Substitutions in a nanobody against a DUF2218 protein

The target is a DUF2218 domain-containing protein from Alphaproteobacteria.

Target sequence: MNDQTSSPAAARSTAEVPTASASKYLQQLCKHFQHKVPATFNAYAGRISFPAGDCDLSADDGVLKMTVTAKVASDLAQLQDIVDRHLVRFAFREELKVVWQKA

Starting nanobody, numbered sequentially along the chain: QWQLVESGGGLVQAGGSLRLSCTASGFPVSSYLMGWYRQTAGNEREWVAFIYAHGATTYADSVKGRFTISRDNAKNTVYLQMNSLKPEDTAVYYCATEYLSGARLSDYWGQGTPVTVSS

The two are predicted to dock like this:
Amino acid sequence: MNDQTSSPAAARSTAEVPTASASKYLQQLCKHFQHKVPATFNAYAGRISFPAGDCDLSADDGVLKMTVTAKVASDLAQLQDIVDRHLVRFAFREELKVVWQKA
Amino acid sequence: QWQLVESGGGLVQAGGSLRLSCTASGFPVSSYLMGWYRQTAGNEREWVAFIYAHGATTYADSVKGRFTISRDNAKNTVYLQMNSLKPEDTAVYYCATEYLSGARLSDYWGQGTPVTVSS
């Protein structure tokens, strides 16, 4: 048993954002960060690999799902904030709200 | 200390043009993503245009074909050429950059330059 049952090395959080433009925002987020960090994506799924952890994205049935996985639990809020700020700025016209749930 | 100073805003009639400038100090504009945003009262800042370190540009749909972002590395300055201006382009325009270090993405903003487009 590794000792990580009481020492969280990683933390995960998910937000599900209803929008008819889910695929558009997924691709826009991945394209934006691709200039700074590794990112792979298509119209339906993506992953952005920040130094502090990953953001996995999916666009399905009018929902943008974003899952951040921080390497260290104390970095989770920063990863959420990075993704939030950019989604809101790209989706200005929709006034989207992002609510994160701890996984 | 990283600073950004915008200039070139003002009052212009619909259909007119303006060129905004953003002069950076403390870092070279050629090494970082540089961007323009705009904001109206009571709203979040709306993305307008980016120029990436390697020179690629991208635009919000609402300005594509009318606005052009460019830079002059020798003057350490980024420009936004705004043509065919519409009343809905009225906003305070901000120059910005972002810097990723470890877990933190830091935003740096200028003071803003007001643009009013009259009908």
């Amino acid at each position: 048993m590794n000792d990580q049952t009481s020492s969280p090395a990683a933390a995960r959080s998910t937000a599900e954002v209803p929008t008819a433009s889910a695929s558009k925002y997924l691709q826009q987020l991945c394209k934006h960060f691709q200039h700074k960090v590794p990112a792979t994506f298509n119209a339906y799924a993506g992953r952005i690999s920040f130094p502090a952890g990953d953001c996995d994205l999916s666009a399905d049935d009018g929902v943008l799902k974003m899952t951040v996985t921080a390497k260290v639990a104390s970095d989770l809020a920063q990863l959420q904030d990075i993704v939030d700020r950019h989604l809101v700025r790209f989706a200005f016209r929709e006034e989207l709200k992002v609510v994160w749930q701890k996984a | 200390q990283w600073q950004l100073v915008e200039s070139g805003g003002g009052l212009v009639q619909a259909g007119g043009s303006l060129r905004l400038s953003c002069t950076a100090s403390g870092f070279p504009v050629s090494s970082y993503l540089m961007g323009w945003y705009r904001q109206t009262a009571g709203n979040e800042r709306e993305w307008v245009a980016f120029i990436y370190a390697h020179g690629a540009t991208t635009y919000a749909d609402s300005v594509k074909g009318r606005f052009t972002i460019s830079r002059d590395n020798a003057k350490n300055t980024v420009y936004l050429q705004m043509n065919s201006l519409k009343p809905e382009d009225t906003a305070v325009y901000y120059c910005a950059t972002e810097y990723l270090s470890g877990a933190r993405l830091s935003d740096y903003w200028g003071q803003g330059t007001p643009v009013t487009v009259s009908s």

All structures and binding effects here are computed, not measured.

1. The binder's L105, in CDR3, rests against target I82 and makes a backbone hydrogen bond to target R85. Should L105→T be considered a gain-of-binding variant? No, it loses a great deal of predicted binding, and the starting design is kept. The variant cannot be placed reliably on the target. Threonine is short and polar, so it probably covers the hydrophobic I82 poorly.

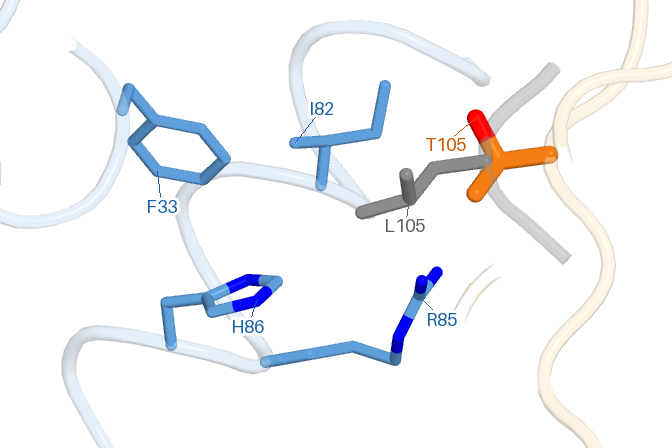
L105→T laid onto the earlier pose near target F33, I82, R85 and H86, with the old side chain gray, the new one orange and target residues blue. Here and below, any dashes link polar atoms that lie close in one sampled model; the text follows the consensus of the predictions, so the two can differ.

2. The binder's T58, in CDR2, has no steady contact with the target. Does T58→D hurt binding? No, it is predicted to help greatly, and this variant becomes the best design so far. D58 forms a salt bridge with target K31, so the gain likely comes from giving that lysine an oppositely charged partner.

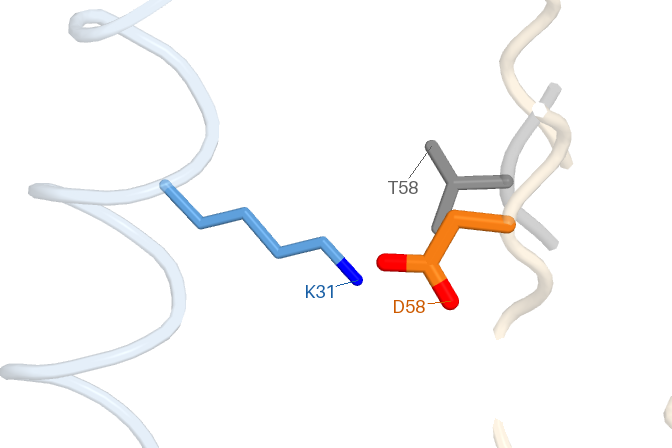
T58→D beside target K31.

3. The binder's A103, in CDR3, only grazes target A52, D75, Q78 and I82. After A103→G, does the nanobody bind more or less avidly? Much less avidly, the prediction suggests, so alanine stays. Glycine brushes target P51, A52, Q78 and I82, a shift that hardly explains the loss. Its extra backbone freedom may make the loop harder to hold in shape.

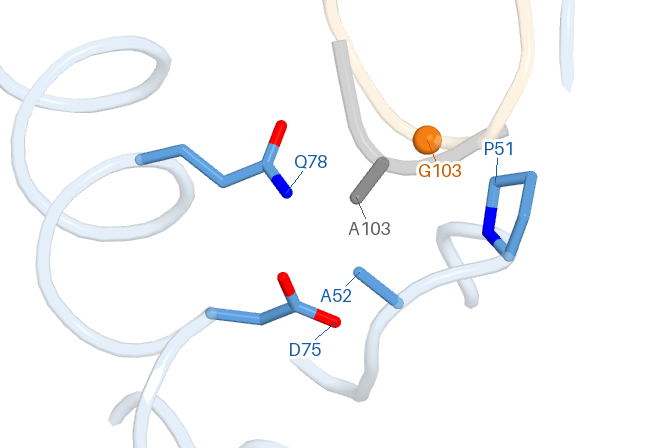
A103→G with target P51, A52, D75 and Q78.

4. The binder's E98, in CDR3, hydrogen-bonds to target H32 and H86 and lies against target K36, forming a salt bridge. Does E98→D count as a gain in binding? No, predicted binding falls sharply, and no dependable bound arrangement emerges. Aspartate keeps the charge but is one methylene shorter, which suggests that the carboxylate needs glutamate's reach.

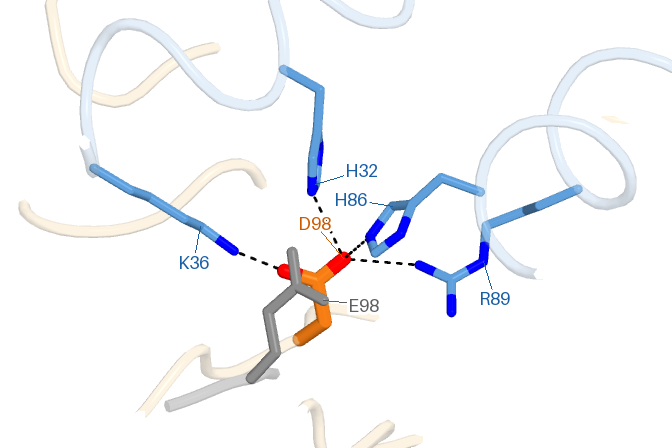
E98→D with target H32, K36, H86 and R89.

5. In the best design so far, binder L105 touches target K36 and I82, with its backbone bonded to target R85. Is L105→R harmful to binding? Yes, modelled binding suffers badly, and the nanobody's placement becomes uncertain. Arginine probably fits poorly because it brings positive charge to a hydrophobic contact flanked by the target's positive K36 and R85.

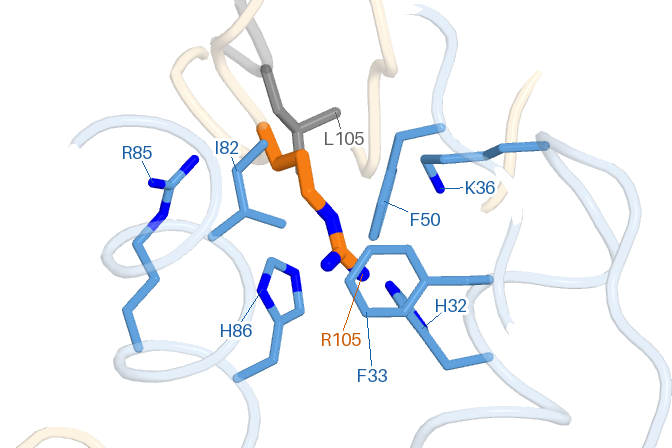
L105→R laid onto the earlier pose, with target H32, F33, K36, F50, I82, R85 and H86.

6. The binder's A103 makes only glancing contact with target A52, D75, Q78 and I82. With A103→L, is binding tighter or weaker? It is predicted to be far weaker. Leucine packs against target A52, D75, Q78 and L79 and adds a backbone hydrogen bond to Q78, but binder L105 loses its contact with target K36. The larger side chain may displace the loop, costing more than the new contacts return.

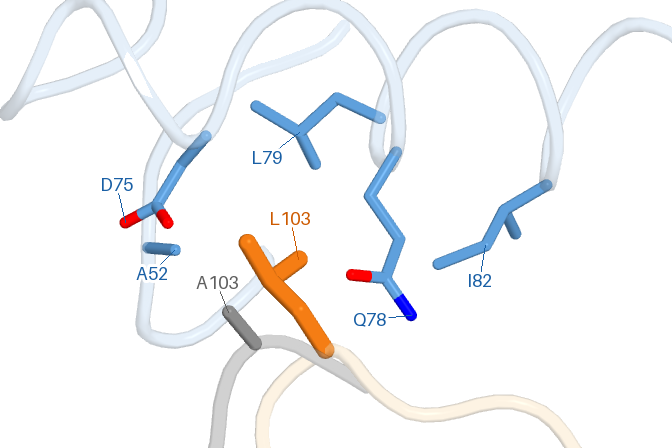
A103→L with target A52, D75, Q78, L79 and I82.

7. The binder's L33, in CDR1, sits against target H32. Is L33→V a gain-of-binding substitution? Yes, it gains predicted binding and is carried forward with D58. Valine touches the same histidine, so the contacts alone do not explain the gain. A smaller side chain may fit more easily among the binder residues gathered around it.

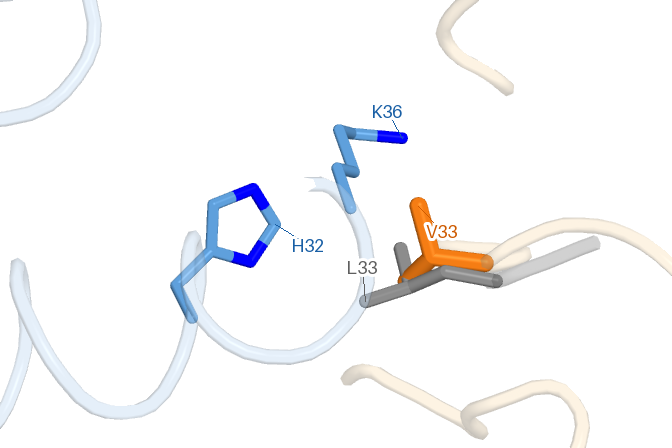
L33→V with target H32 and K36.

8. The binder's V33 now holds that contact with target H32. Would V33→Y hurt binding? Yes, computed binding suffers greatly, and valine stays. Tyrosine still meets H32, but binder W47 no longer packs against target R89, nor binder L105 against target K36. Together with the previous step, this suggests that bulk here disturbs the seating of the wider interface.

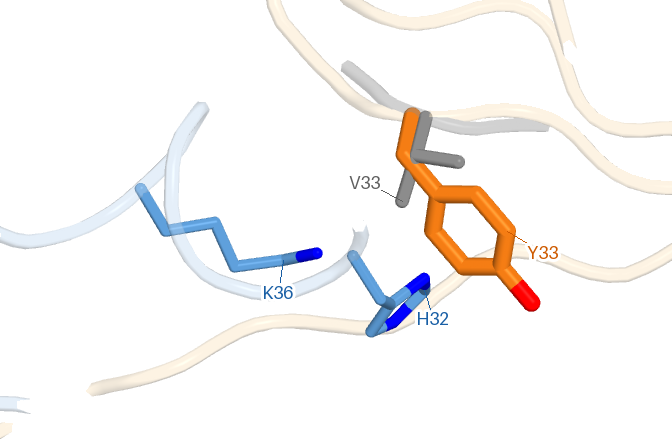
V33→Y with target H32 and K36.

9. The binder's Y52, in CDR2, hydrogen-bonds to target H32 and lies against it and target H35. Binder E98 engages target H32, K36 and H86, while binder R104, in CDR3, skims target Q78. After Y52→K/E98→N/R104→Q, does the nanobody bind more or less avidly? Far less avidly, by prediction, with no trustworthy model of the complex. Losing both an aromatic ring and a carboxylate near H32 is a plausible cause, but this step cannot separate the substitutions.

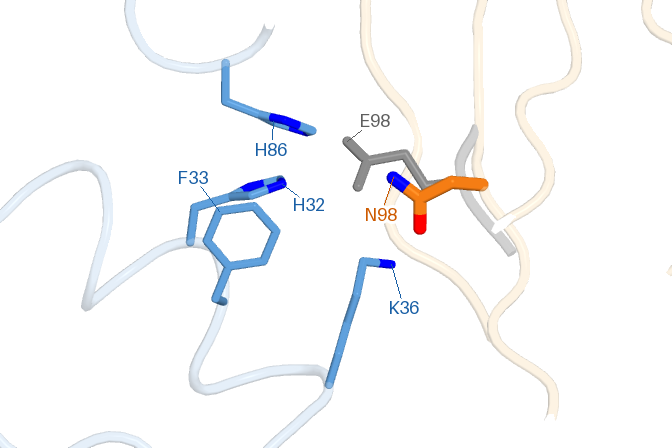
E98→N laid onto the earlier pose, with target H32, F33, K36 and H86.

10. The binder's L105 contacts target K36 and I82 and has a backbone bond to target R85. Should L105→V be counted as a gain in binding? No, it loses predicted binding. Valine keeps the I82 contact and the backbone bond, and binder R104 settles against target Q78. However, K36 loses its contact with position 105 as well as its packing and salt bridge with binder E98. Valine seems too short to support that lysine.

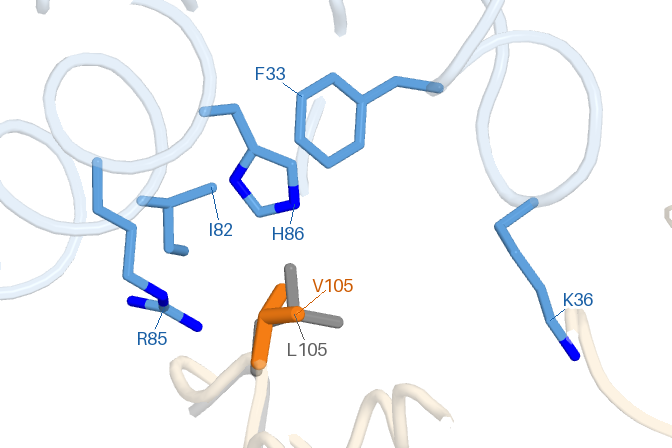
L105→V with target F33, K36, I82, R85 and H86.

11. The binder's F50, in CDR2, lies against target H32 and F90. Does F50→L impair binding? Yes, binding is expected to suffer, so phenylalanine stays. Leucine touches both residues, and binder W47 gains a contact with target Q28, so no missing partner explains the result. A flat ring may match the two target rings better than a branched chain does.

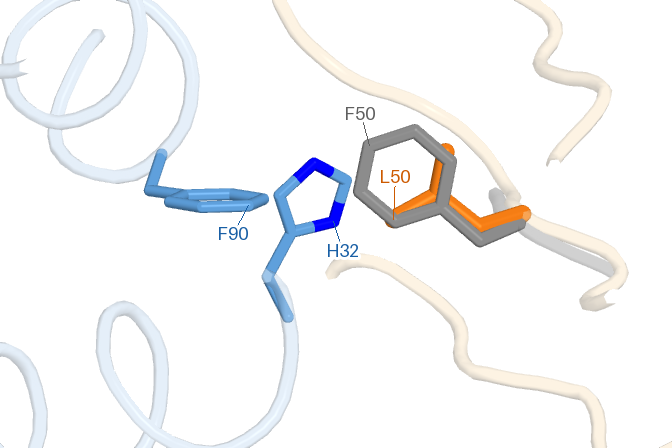
Binder F50→L with target H32 and F90.

12. Leucine still occupies binder position 105, against target K36 and I82 and bonded through its backbone to target R85. Does L105→A make binding more or less avid? Much less avid, according to the computation. Alanine retains only the I82 contact, and binder E98 also stops packing against K36. A methyl group probably fills too little space to anchor this part of CDR3.

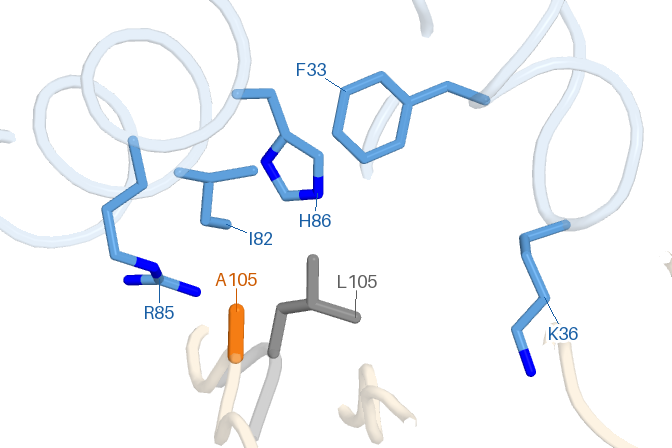
L105→A with target F33, K36, I82, R85 and H86.

13. The binder's E98 hydrogen-bonds to target H32 and H86, pairs with the charge of target K36, and packs against both K36 and H86. Is E98→F a gain-of-binding variant? No, the predicted loss is large, and the binding geometry is left unresolved. A bulky phenyl ring can supply neither the hydrogen bonds nor the salt bridge, which likely accounts for the drop.

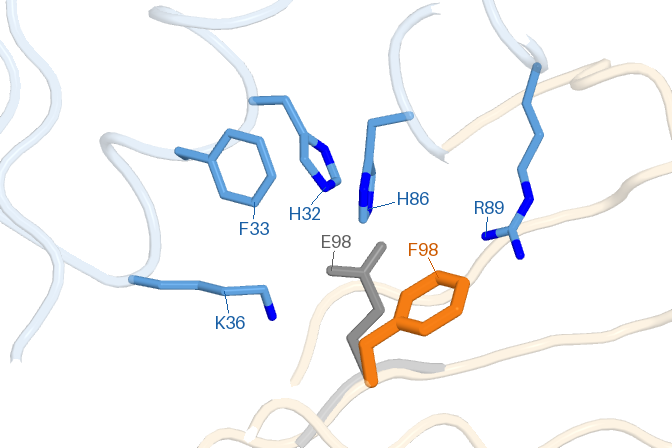
E98→F laid onto the earlier pose, with target H32, F33, K36, H86 and R89.

14. The binder's Y52 rests on target H32 and H35 and hydrogen-bonds to the former. Does Y52→A come at a cost to binding? Yes, the predicted cost is heavy, and the variant finds no convincing position on the target. Alanine removes both ring and hydroxyl, so the loss could reflect packing, hydrogen bonding or both.

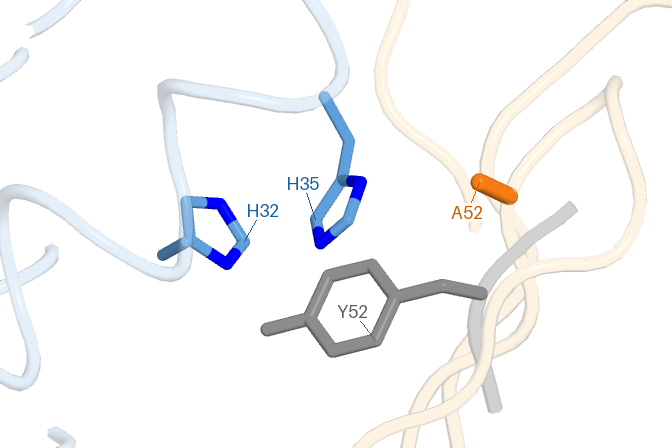
Y52→A with target H32 and H35.

15. The binder's L100, in CDR3, leans on P51 in a target loop. After L100→G, is the target held more or less tightly? Far less tightly, in the model. Glycine loses the proline contact and only brushes target K36, while binder E98 loses its packing against that lysine. Leucine probably provides a hydrophobic contact and helps steady CDR3.

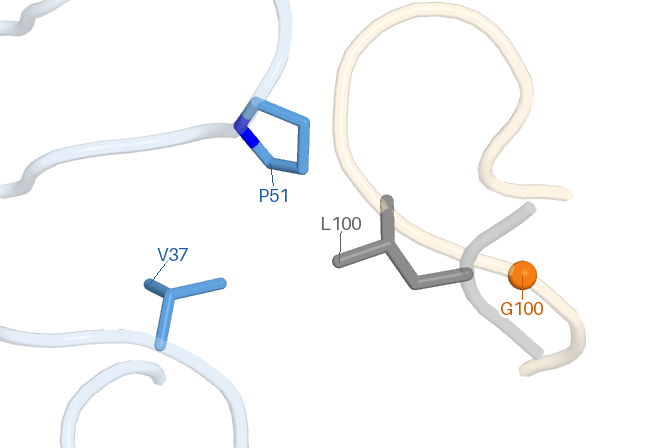
L100→G with target V37 and P51.

16. In the binder's CDR3, L105 touches target K36 and I82 and bonds to target R85, S106 grazes R85, and D107 forms salt bridges with target R85 and R89. Should L105→M/S106→D/D107→E be considered a gain-of-binding variant? Yes, it gains predicted binding and becomes the best design so far. M105 keeps leucine's contacts and also reaches target F33, D106 has no steady partner, and E107 keeps both salt bridges while packing against R85. Elsewhere, binder W47 gains contact with target Q28, and binder E98 stops packing against target H86. Longer side chains and extra negative charge near the arginines may all help, but no substitution can be credited alone.

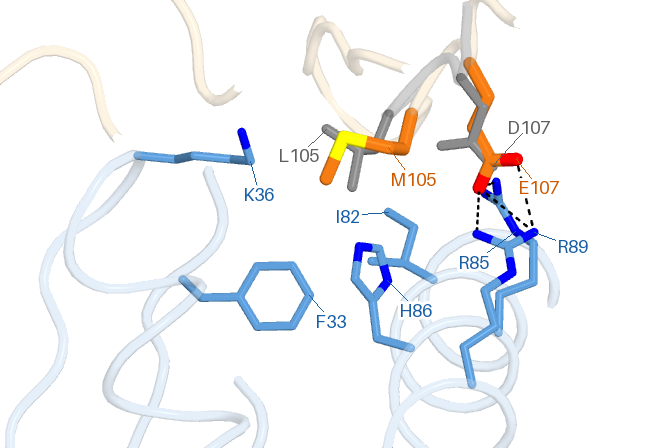
L105→M/D107→E with target F33, K36, I82, R85, H86 and R89.

17. The binder's E98 retains its hydrogen bonds to target H32 and H86, and its packing and salt bridge with target K36. Does E98→Q hurt binding? Yes, predicted binding suffers severely, and the complex cannot be modelled with confidence. Glutamine has similar length and can still hydrogen-bond, so the missing negative charge is the likely cause.

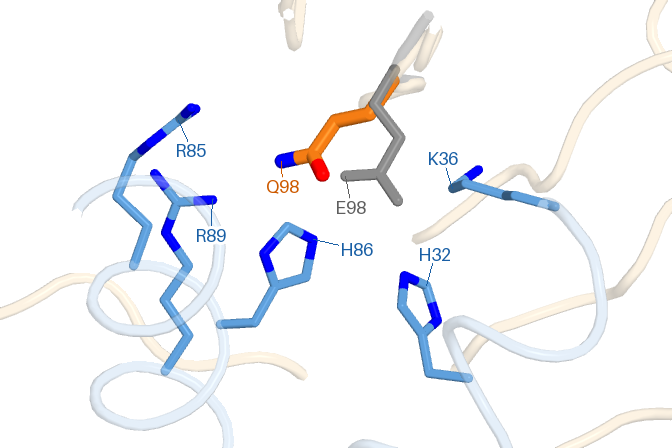
E98→Q laid onto the earlier pose, with target H32, K36, R85, H86 and R89.

18. The binder's H54, in CDR2, lies against target H35. After H54→D, does the nanobody bind more or less avidly? Apparently neither: predicted binding is about the same, and histidine is kept. Aspartate scarcely reaches H35, which suggests that this contact contributes little.

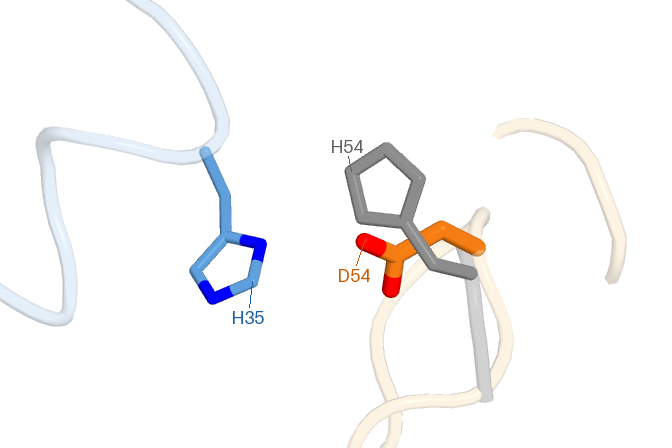
H54→D beside target H35.

The best design overall carries L33→V/T58→D/L105→M/S106→D/D107→E. It is predicted to bind far better than the starting nanobody, and its interface is modelled with confidence.

Final sequence: QWQLVESGGGLVQAGGSLRLSCTASGFPVSSYVMGWYRQTAGNEREWVAFIYAHGATDYADSVKGRFTISRDNAKNTVYLQMNSLKPEDTAVYYCATEYLSGARMDEYWGQGTPVTVSS

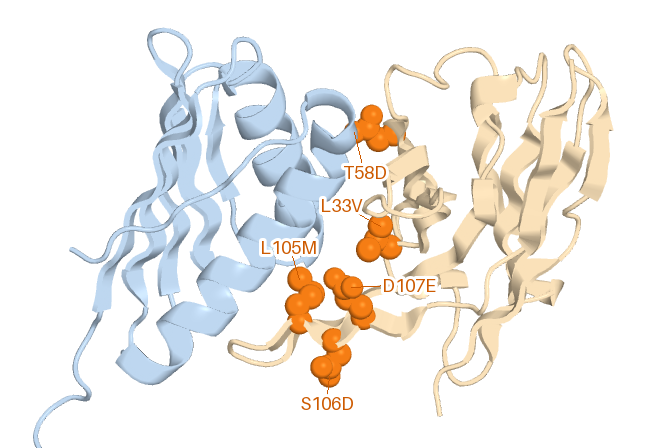
The final complex, with the target pale blue, the binder pale orange and side chains that differ from the start as orange spheres.

Against this largely helical, positively charged site, the predictions favor well-placed acidic residues. Binder position 98 appears to need both the length and the charge of glutamate to join target H32, K36 and H86. Aspartate at 58 is strongly favored opposite target K31. Glutamate at 107, facing target R85 and R89, is favored as part of a set with binder M105 and D106.

The predictions also favor a long, nonpolar side chain, leucine or methionine, at binder position 105 against target K36 and I82, and leucine at 100 against target P51. Around target H32, they prefer the binder's aromatic F50 and Y52 with a compact V33. The framework adds modelled contacts that these steps leave untested, including binder Y37, W47 and W109 with target R89, binder E46 with target F92 and R93, and binder D61 with target K24.

Binder position 54 tolerates histidine or aspartate. Elsewhere in the binder, the predictions argue against shortening or neutralizing E98, putting short or charged residues at 105, removing the rings at 50 and 52, adding bulk at 33 or 103, and placing glycine at 100 or 103.